Minibinder designs against an AraC family transcriptional regulator

The target is an AraC family transcriptional regulator from Sphingomonadaceae, or possibly one domain of it: MSAKAGFDWYGDLPAGVECLRRCYSESRRSVSYFIHRLDRETATIKDQSNDPVISLSINPNGVVDRAVEGQWERAELLQASLTLTPAFLRCDWRWTGEPLDIFDVYLPYELMQAAWAEHFKGDPARVNLQAKLVFDDPSILLLMQSILSTILSPRPISAFLMETITSHLISSLLCSENGAIVVRPAARSVLSSPVLQRVKDYVEAHIAEDISLDMLAREAGVSRFHFIRLFKDSVGMTPHAYLIERRMVRACNLLMHTKQSIGEISVNCGFEDPSYFAARFRRLYRMCPREFRKRL

Starting binder: MTKEEFEKEFEEYFEEFKKLFKGADKELIEKFAPLFKLLFQLFKVSLKNFKSGNSEQIPKPLKKLFEKVLDFFKKQLKKRKK

Here is the predicted structure of the unmutated complex.
Amino acid sequence: MSAKAGFDWYGDLPAGVECLRRCYSESRRSVSYFIHRLDRETATIKDQSNDPVISLSINPNGVVDRAVEGQWERAELLQASLTLTPAFLRCDWRWTGEPLDIFDVYLPYELMQAAWAEHFKGDPARVNLQAKLVFDDPSILLLMQSILSTILSPRPISAFLMETITSHLISSLLCSENGAIVVRPAARSVLSSPVLQRVKDYVEAHIAEDISLDMLAREAGVSRFHFIRLFKDSVGMTPHAYLIERRMVRACNLLMHTKQSIGEISVNCGFEDPSYFAARFRRLYRMCPREFRKRL
Amino acid sequence: MTKEEFEKEFEEYFEEFKKLFKGADKELIEKFAPLFKLLFQLFKVSLKNFKSGNSEQIPKPLKKLFEKVLDFFKKQLKKRKK
Repeated sequence: MSAKAGFDWYGDLPAGVECLRRCYSESRRSVSYFIHRLDRETATIKDQSNDPVISLSINPNGVVDRAVEGQWERAELLQASLTLTPAFLRCDWRWTGEPLDIFDVYLPYELMQAAWAEHFKGDPARVNLQAKLVFDDPSILLLMQSILSTILSPRPISAFLMETITSHLISSLLCSENGAIVVRPAARSVLSSPVLQRVKDYVEAHIAEDISLDMLAREAGVSRFHFIRLFKDSVGMTPHAYLIERRMVRACNLLMHTKQSIGEISVNCGFEDPSYFAARFRRLYRMCPREFRKRL
Repeated sequence: MTKEEFEKEFEEYFEEFKKLFKGADKELIEKFAPLFKLLFQLFKVSLKNFKSGNSEQIPKPLKKLFEKVLDFFKKQLKKRKK
């Protein structure tokens, strides 16, 4: 599986999606603006962005289905509608209806944090956007429509317009009850697919050696403390439990395919104590390694 | 802040714009017309929602927007007078 759980909206687009226009803020090089077209009926589109997104459906006539981390919602869209997409979360999309143009504004995650800190001095919390399939806010709608109009019909003051209106859009989202959401330390997060695969590959490559949490955290590019939680949320078990499980799988393979002694297998799987190895093996397979081999 | 106080504060911004328009040529005013229309529309929406929406946080960002546009317009006006 690729490092991203979906496609890269800045590059390769899924089938049934076309980019009609892309634009960047001249004075804010990190804010990105796209106009995408969705065919009359799309296959499931998988998406996961590092930046939160606010979207405007332009003259929609159809049905949108969206899952955020597997929780589906459906809405019939018959008039211009706003959608909020949080950063980092896996989204799946489907459209059924007349071909749809969508105006997408990607708000860099770090830009959102800086704007939050400026607005709410001294608050250490991080912010994201809420997951809203339909988001009703007349002021935000006016701002989105004004940005789109400026992109489609440039004027002498368009640079000032884009910067000023986009800045106000961000402030409006942060101040809206239905826009931004405060993320507390207990908020769920996971390792990305490429990062997780690197950690798993590291474990396999060094399985017979002493592997510390610091080594795995370094491989993941995060602190030791954050690594334990991120890994558990990604894999469903602690890093230690994962390592033991992988060593046991290796032990089974060695028992099945070699004539190595139980003691040799223990060492080959990274266990210093053969008695501990045997106890953990029995716990997992309900028999000792010698019995396992006999039954083969 | 009451709805009347909110309304009065923004009327002061609109009066300032009116004063600046007297010193501006038609071409400059037309360049800013989309932005002035947006400002008025945002004000009307904010005013309409003041009682029903409990808009404690909205006046501050809107004030910053009006002030930024005012300052920019003043700078453009000075550039034309040389």

All structures and binding effects here come from computation, not measurement.

When Leu35 to Val, Ile58 to Arg and Phe72 to Lys are introduced into the starting binder, predicted binding holds about steady. Val35 keeps target Phe160 and Leu161, and Lys72 still lies against Phe160. Arg58 adds a salt bridge to target Asp137, perhaps offset by lost contacts elsewhere with target Arg155 and Ile157. The starting binder remains the working design.

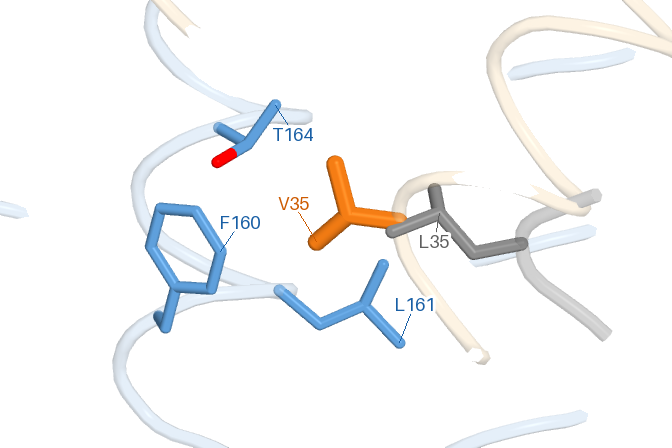
Binder Leu35 to Val, with the old side chain gray, the new one orange, and target Phe160, Leu161 and Thr164 blue. Dashes in these pictures mark polar contacts in a single prediction; the description keeps to bonds found in a majority of the models.

Once Phe32 to Trp, Val45 to Phe and Phe72 to Glu are made, the binder is expected to grip far more loosely. The original residues meet target Ile157, Pro138 and Phe160, respectively. Extra bulk or charge may suit these nonpolar spots poorly, but the variant cannot be placed reliably.

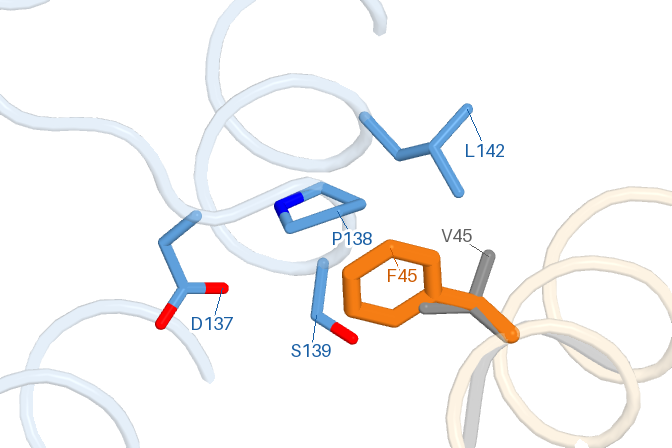
Binder Val45 to Phe, overlaid on the earlier pose near target Pro138, Ser139 and Leu142.

For Pro34 to Gln, Asn49 to Gln and Val69 to Ala, the prediction is much weaker binding. The binder shifts, Gln34 only grazes target Arg155 where proline rested against it, and binder Leu42 leaves target Ser139. Ala69 also gives up a faint contact with target Thr164.

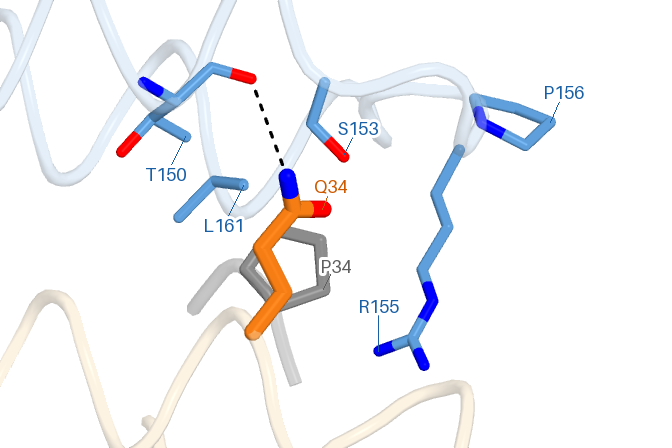
Binder Pro34 to Gln, superimposed beside target Thr150, Arg155 and Leu161.

When Pro34 to Glu, Gln41 to Tyr and Pro61 to Tyr enter the working design, computed binding declines sharply. The replaced residues touch target Arg155, Leu142 and Ser171, respectively. The tyrosines may crowd the interface, though without a dependable model of the complex the cause stays open.

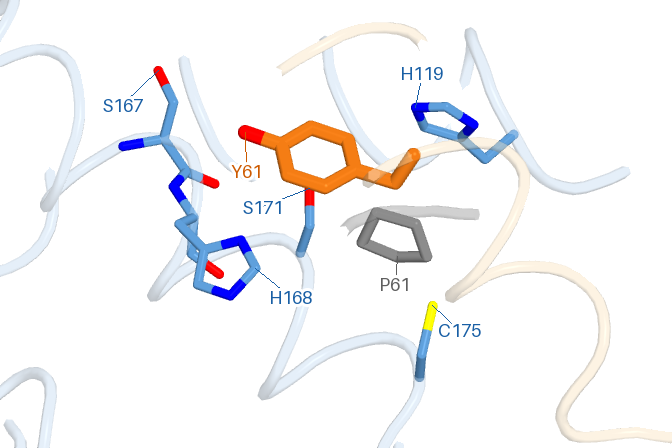
Binder Pro61 to Tyr near target His168, Ser171 and Cys175.

With Leu38 to Ile, Gln57 to Met and Phe72 to Gln in place, the modelled grip is far looser. Ile38 retains target Ser146 and Ile165 but loses Leu142, suggesting that leucine's branching fits better. Met57 drops a slight contact with target Cys175, while Gln72 stays on target Phe160.

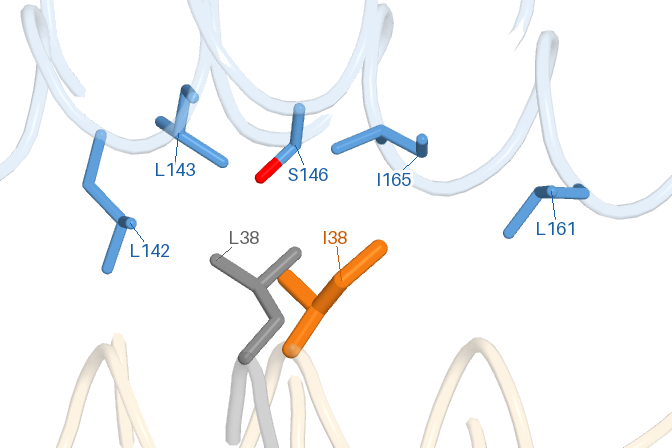
Binder Leu38 to Ile among target Leu142, Ser146 and Ile165.

The call for Leu65 to Glu, Lys68 to Arg and Phe72 to Ile is a large loss of predicted binding. Originally, Leu65 leans on target His168 and the other two on target Phe160. No trustworthy pose emerges, but burying a charge in place of leucine could be costly.

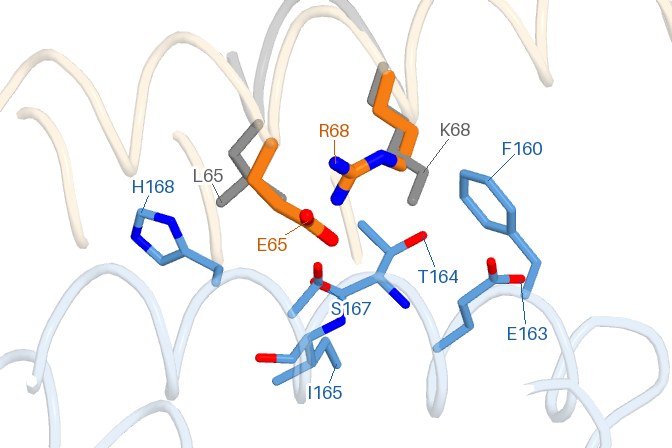
Binder Leu65 to Glu and Lys68 to Arg, overlaid on the earlier pose near target Phe160, Glu163 and His168.

When Pro61 to Ile, Lys68 to Arg and Phe73 to Met are introduced, predicted binding improves. Where proline met target Ser171, Ile61 also reaches His168, Ser172 and Cys175, plausibly filling that surface better. Arg68 keeps target Phe160 and adds a salt bridge to Glu163 and a hydrogen bond to Thr164. Binder Lys64 pairs with target Glu118, while position 73 still makes no lasting contact. The mutations share the credit, and this becomes the working design.

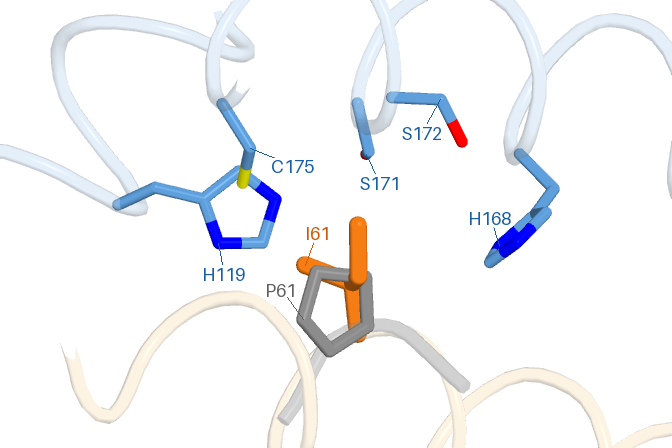
Binder Pro61 to Ile beside target His168, Ser171, Ser172 and Cys175.

Once Leu35 to Trp, Leu65 to Asn and Phe72 to Tyr are made, the expected hold is much looser than the working design's. Asn65 and Tyr72 form hydrogen bonds to target His168 and Ser158, and Trp35 trades target Phe160 for Ile165. Its bulk may displace binder Lys31, Phe32 and Pro34, which lose contacts with the target loop spanning Arg155 through Ile157.

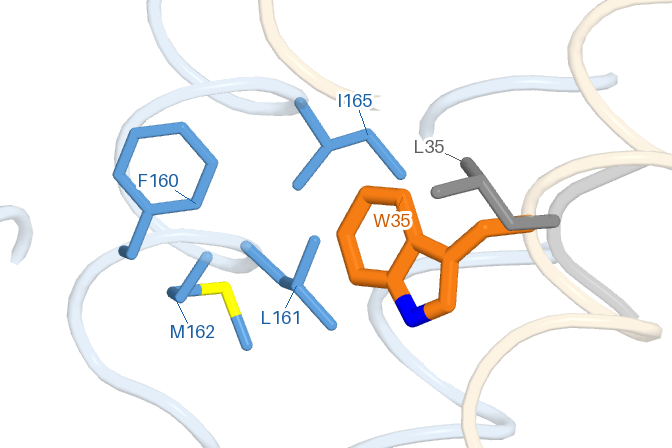
Binder Leu35 to Trp near target Phe160, Leu161 and Ile165.

For Ile61 to Ser, Leu62 to Phe and Arg68 to Val, computed binding is greatly weakened. Ser61 exchanges isoleucine's broad packing for a hydrogen bond to target His168, which Phe62 also contacts. Val68 cannot make arginine's polar bonds to target Glu163 and Thr164. These losses probably outweigh the new contacts.

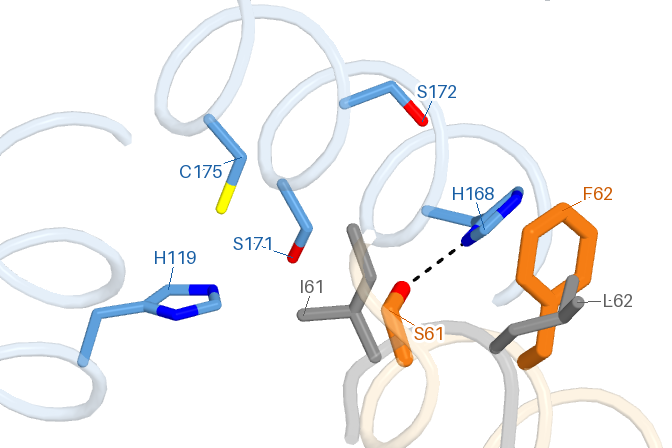
Binder Ile61 to Ser and Leu62 to Phe near target His168, Ser171 and Cys175.

When Lys31 to Gln, Pro34 to Asp and Val45 to Ile go in, modelled binding improves. Asp34 replaces proline's packing against target Arg155 with a salt bridge, and Gln31 touches target Pro156 as well as Ile157. Ile45 keeps target Pro138, and binder Leu38 gains target Leu143. The charge pair may anchor the loop, although no design isolates it. All three mutations are carried into the working design.

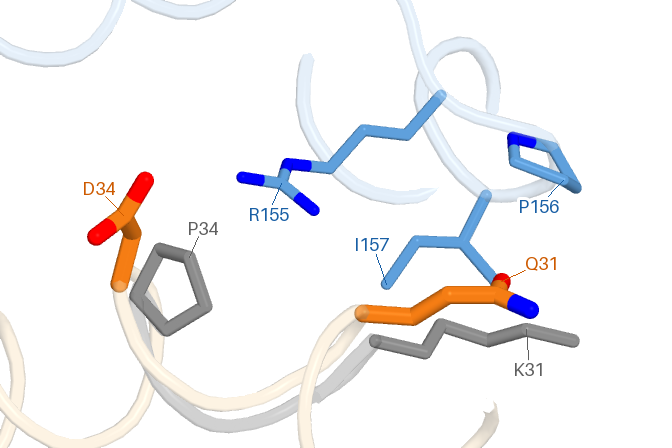
Binder Lys31 to Gln and Pro34 to Asp beside target Arg155, Pro156 and Ile157.

After Leu35 to Val, Asn54 to Glu and Val69 to Glu, the binder is predicted to hold far less tightly than the working design. It docks differently, with positions 35 and 69 leaving target Leu161 and Phe160 for Arg155, where Glu69 forms a salt bridge. Since Val35 was tolerated earlier, a charge facing target Phe160 is the likelier problem.

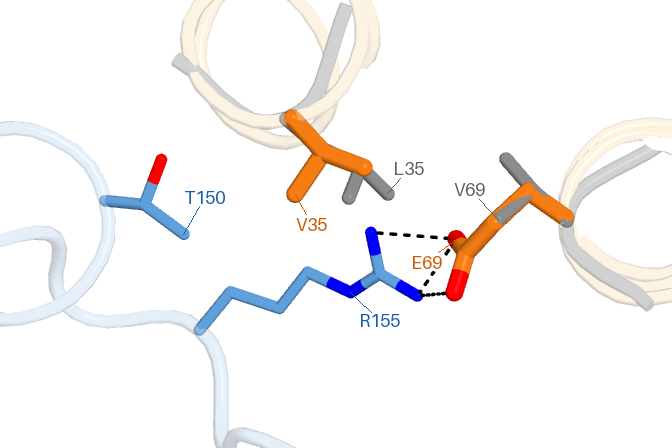
Binder Leu35 to Val and Val69 to Glu, superimposed near target Thr150 and Arg155.

The prediction for Phe10 to Ile, Ser46 to Tyr and Val69 to Glu is much weaker binding. Glu69 again abandons target Phe160, now hydrogen bonding to His168, and Tyr46 bonds to target Ser172. Position 10 stays out of the interface. The shifted binder loses contacts with target Pro156 and Ile157, which the new bonds apparently cannot repay.

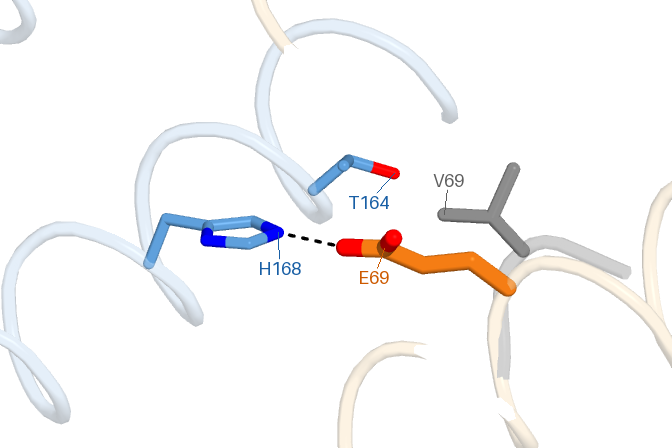
Binder Val69 to Glu, superimposed near target Thr164 and His168.

When Ala33 to Leu, Ser55 to Ala and Ile58 to Arg are introduced, predicted binding declines. Positions 33 and 55 have no stable target contact before or after. Arg58 keeps target Cys175 and again pairs with Asp137, but binder Gln31 and Phe32 release target Ile157. That loss may matter, though the contacts do not explain why it happens.

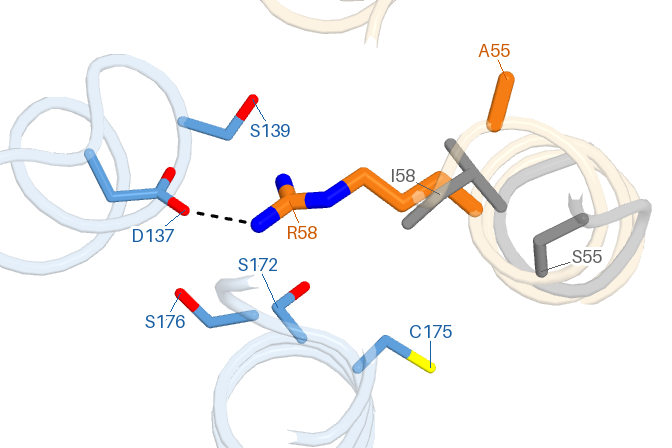
Binder Ile58 to Arg and Ser55 to Ala, with target Asp137, Ser172 and Cys175.

Once Leu42 to Ala, Leu62 to Val and Phe72 to Leu are made, the computed grip is far looser. Leu42 had nestled against target Ser139, Leu142 and Leu143, Phe72 had covered target Ile157 and Phe160, and Leu62 had brushed target His168. Smaller side chains may leave gaps, but the binder's placement is too uncertain to tell.

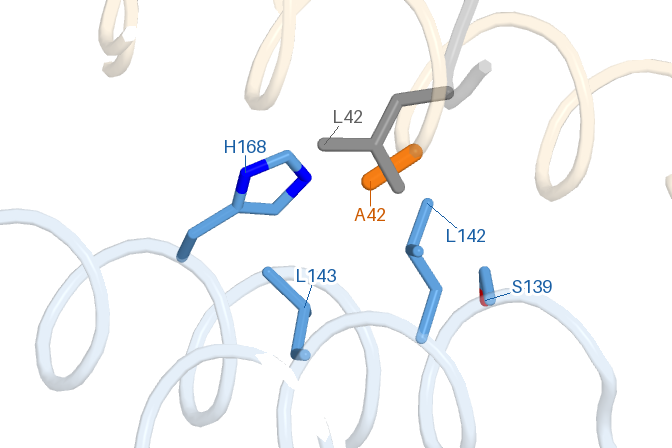
Binder Leu42 to Ala near target Ser139, Leu142 and Leu143.

The best design overall carries Lys31 to Gln, Pro34 to Asp, Val45 to Ile, Pro61 to Ile, Lys68 to Arg and Phe73 to Met. It has a confidently modelled interface and is predicted to bind better than the start: MTKEEFEKEFEEYFEEFKKLFKGADKELIEQFADLFKLLFQLFKISLKNFKSGNSEQIPKILKKLFERVLDFMKKQLKKRKK

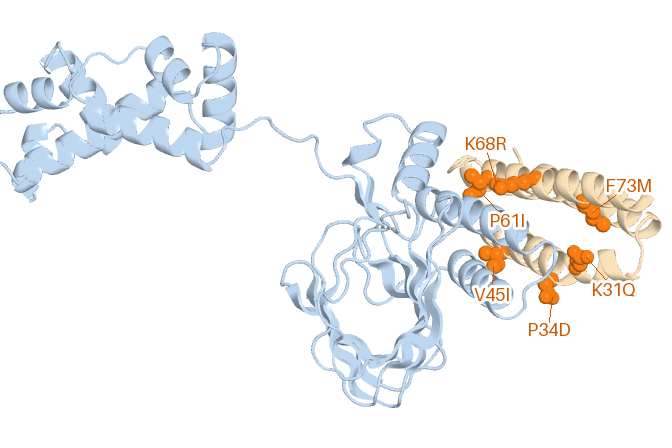
The final complex, with the target pale blue, the binder pale orange and the mutated side chains as orange spheres.

Against this target, the predictions favor a nonpolar core on the binder's second and third helices. Leu35, Leu38, Leu42 and Ile45 cover the patch formed by target Pro138, Leu142, Leu143, Leu161 and Ile165. Binder Ile61 and Leu65 meet target His168, while binder Phe32, Val69 and Phe72 gather around target Ile157 and Phe160. Around this core, the favored polar residues are Gln31 and Asp34 at the target's Arg155 loop, Lys64 opposite target Glu118, and Arg68 beside target Thr164.

The predictions argue against acidic residues at binder positions 65 and 69, shrinking 42 or 61, large aromatics at 35, 45 or 61, and new polar bonds that come at the expense of the loop contacts. Because every mutation comes with others, each of these preferences remains an inference.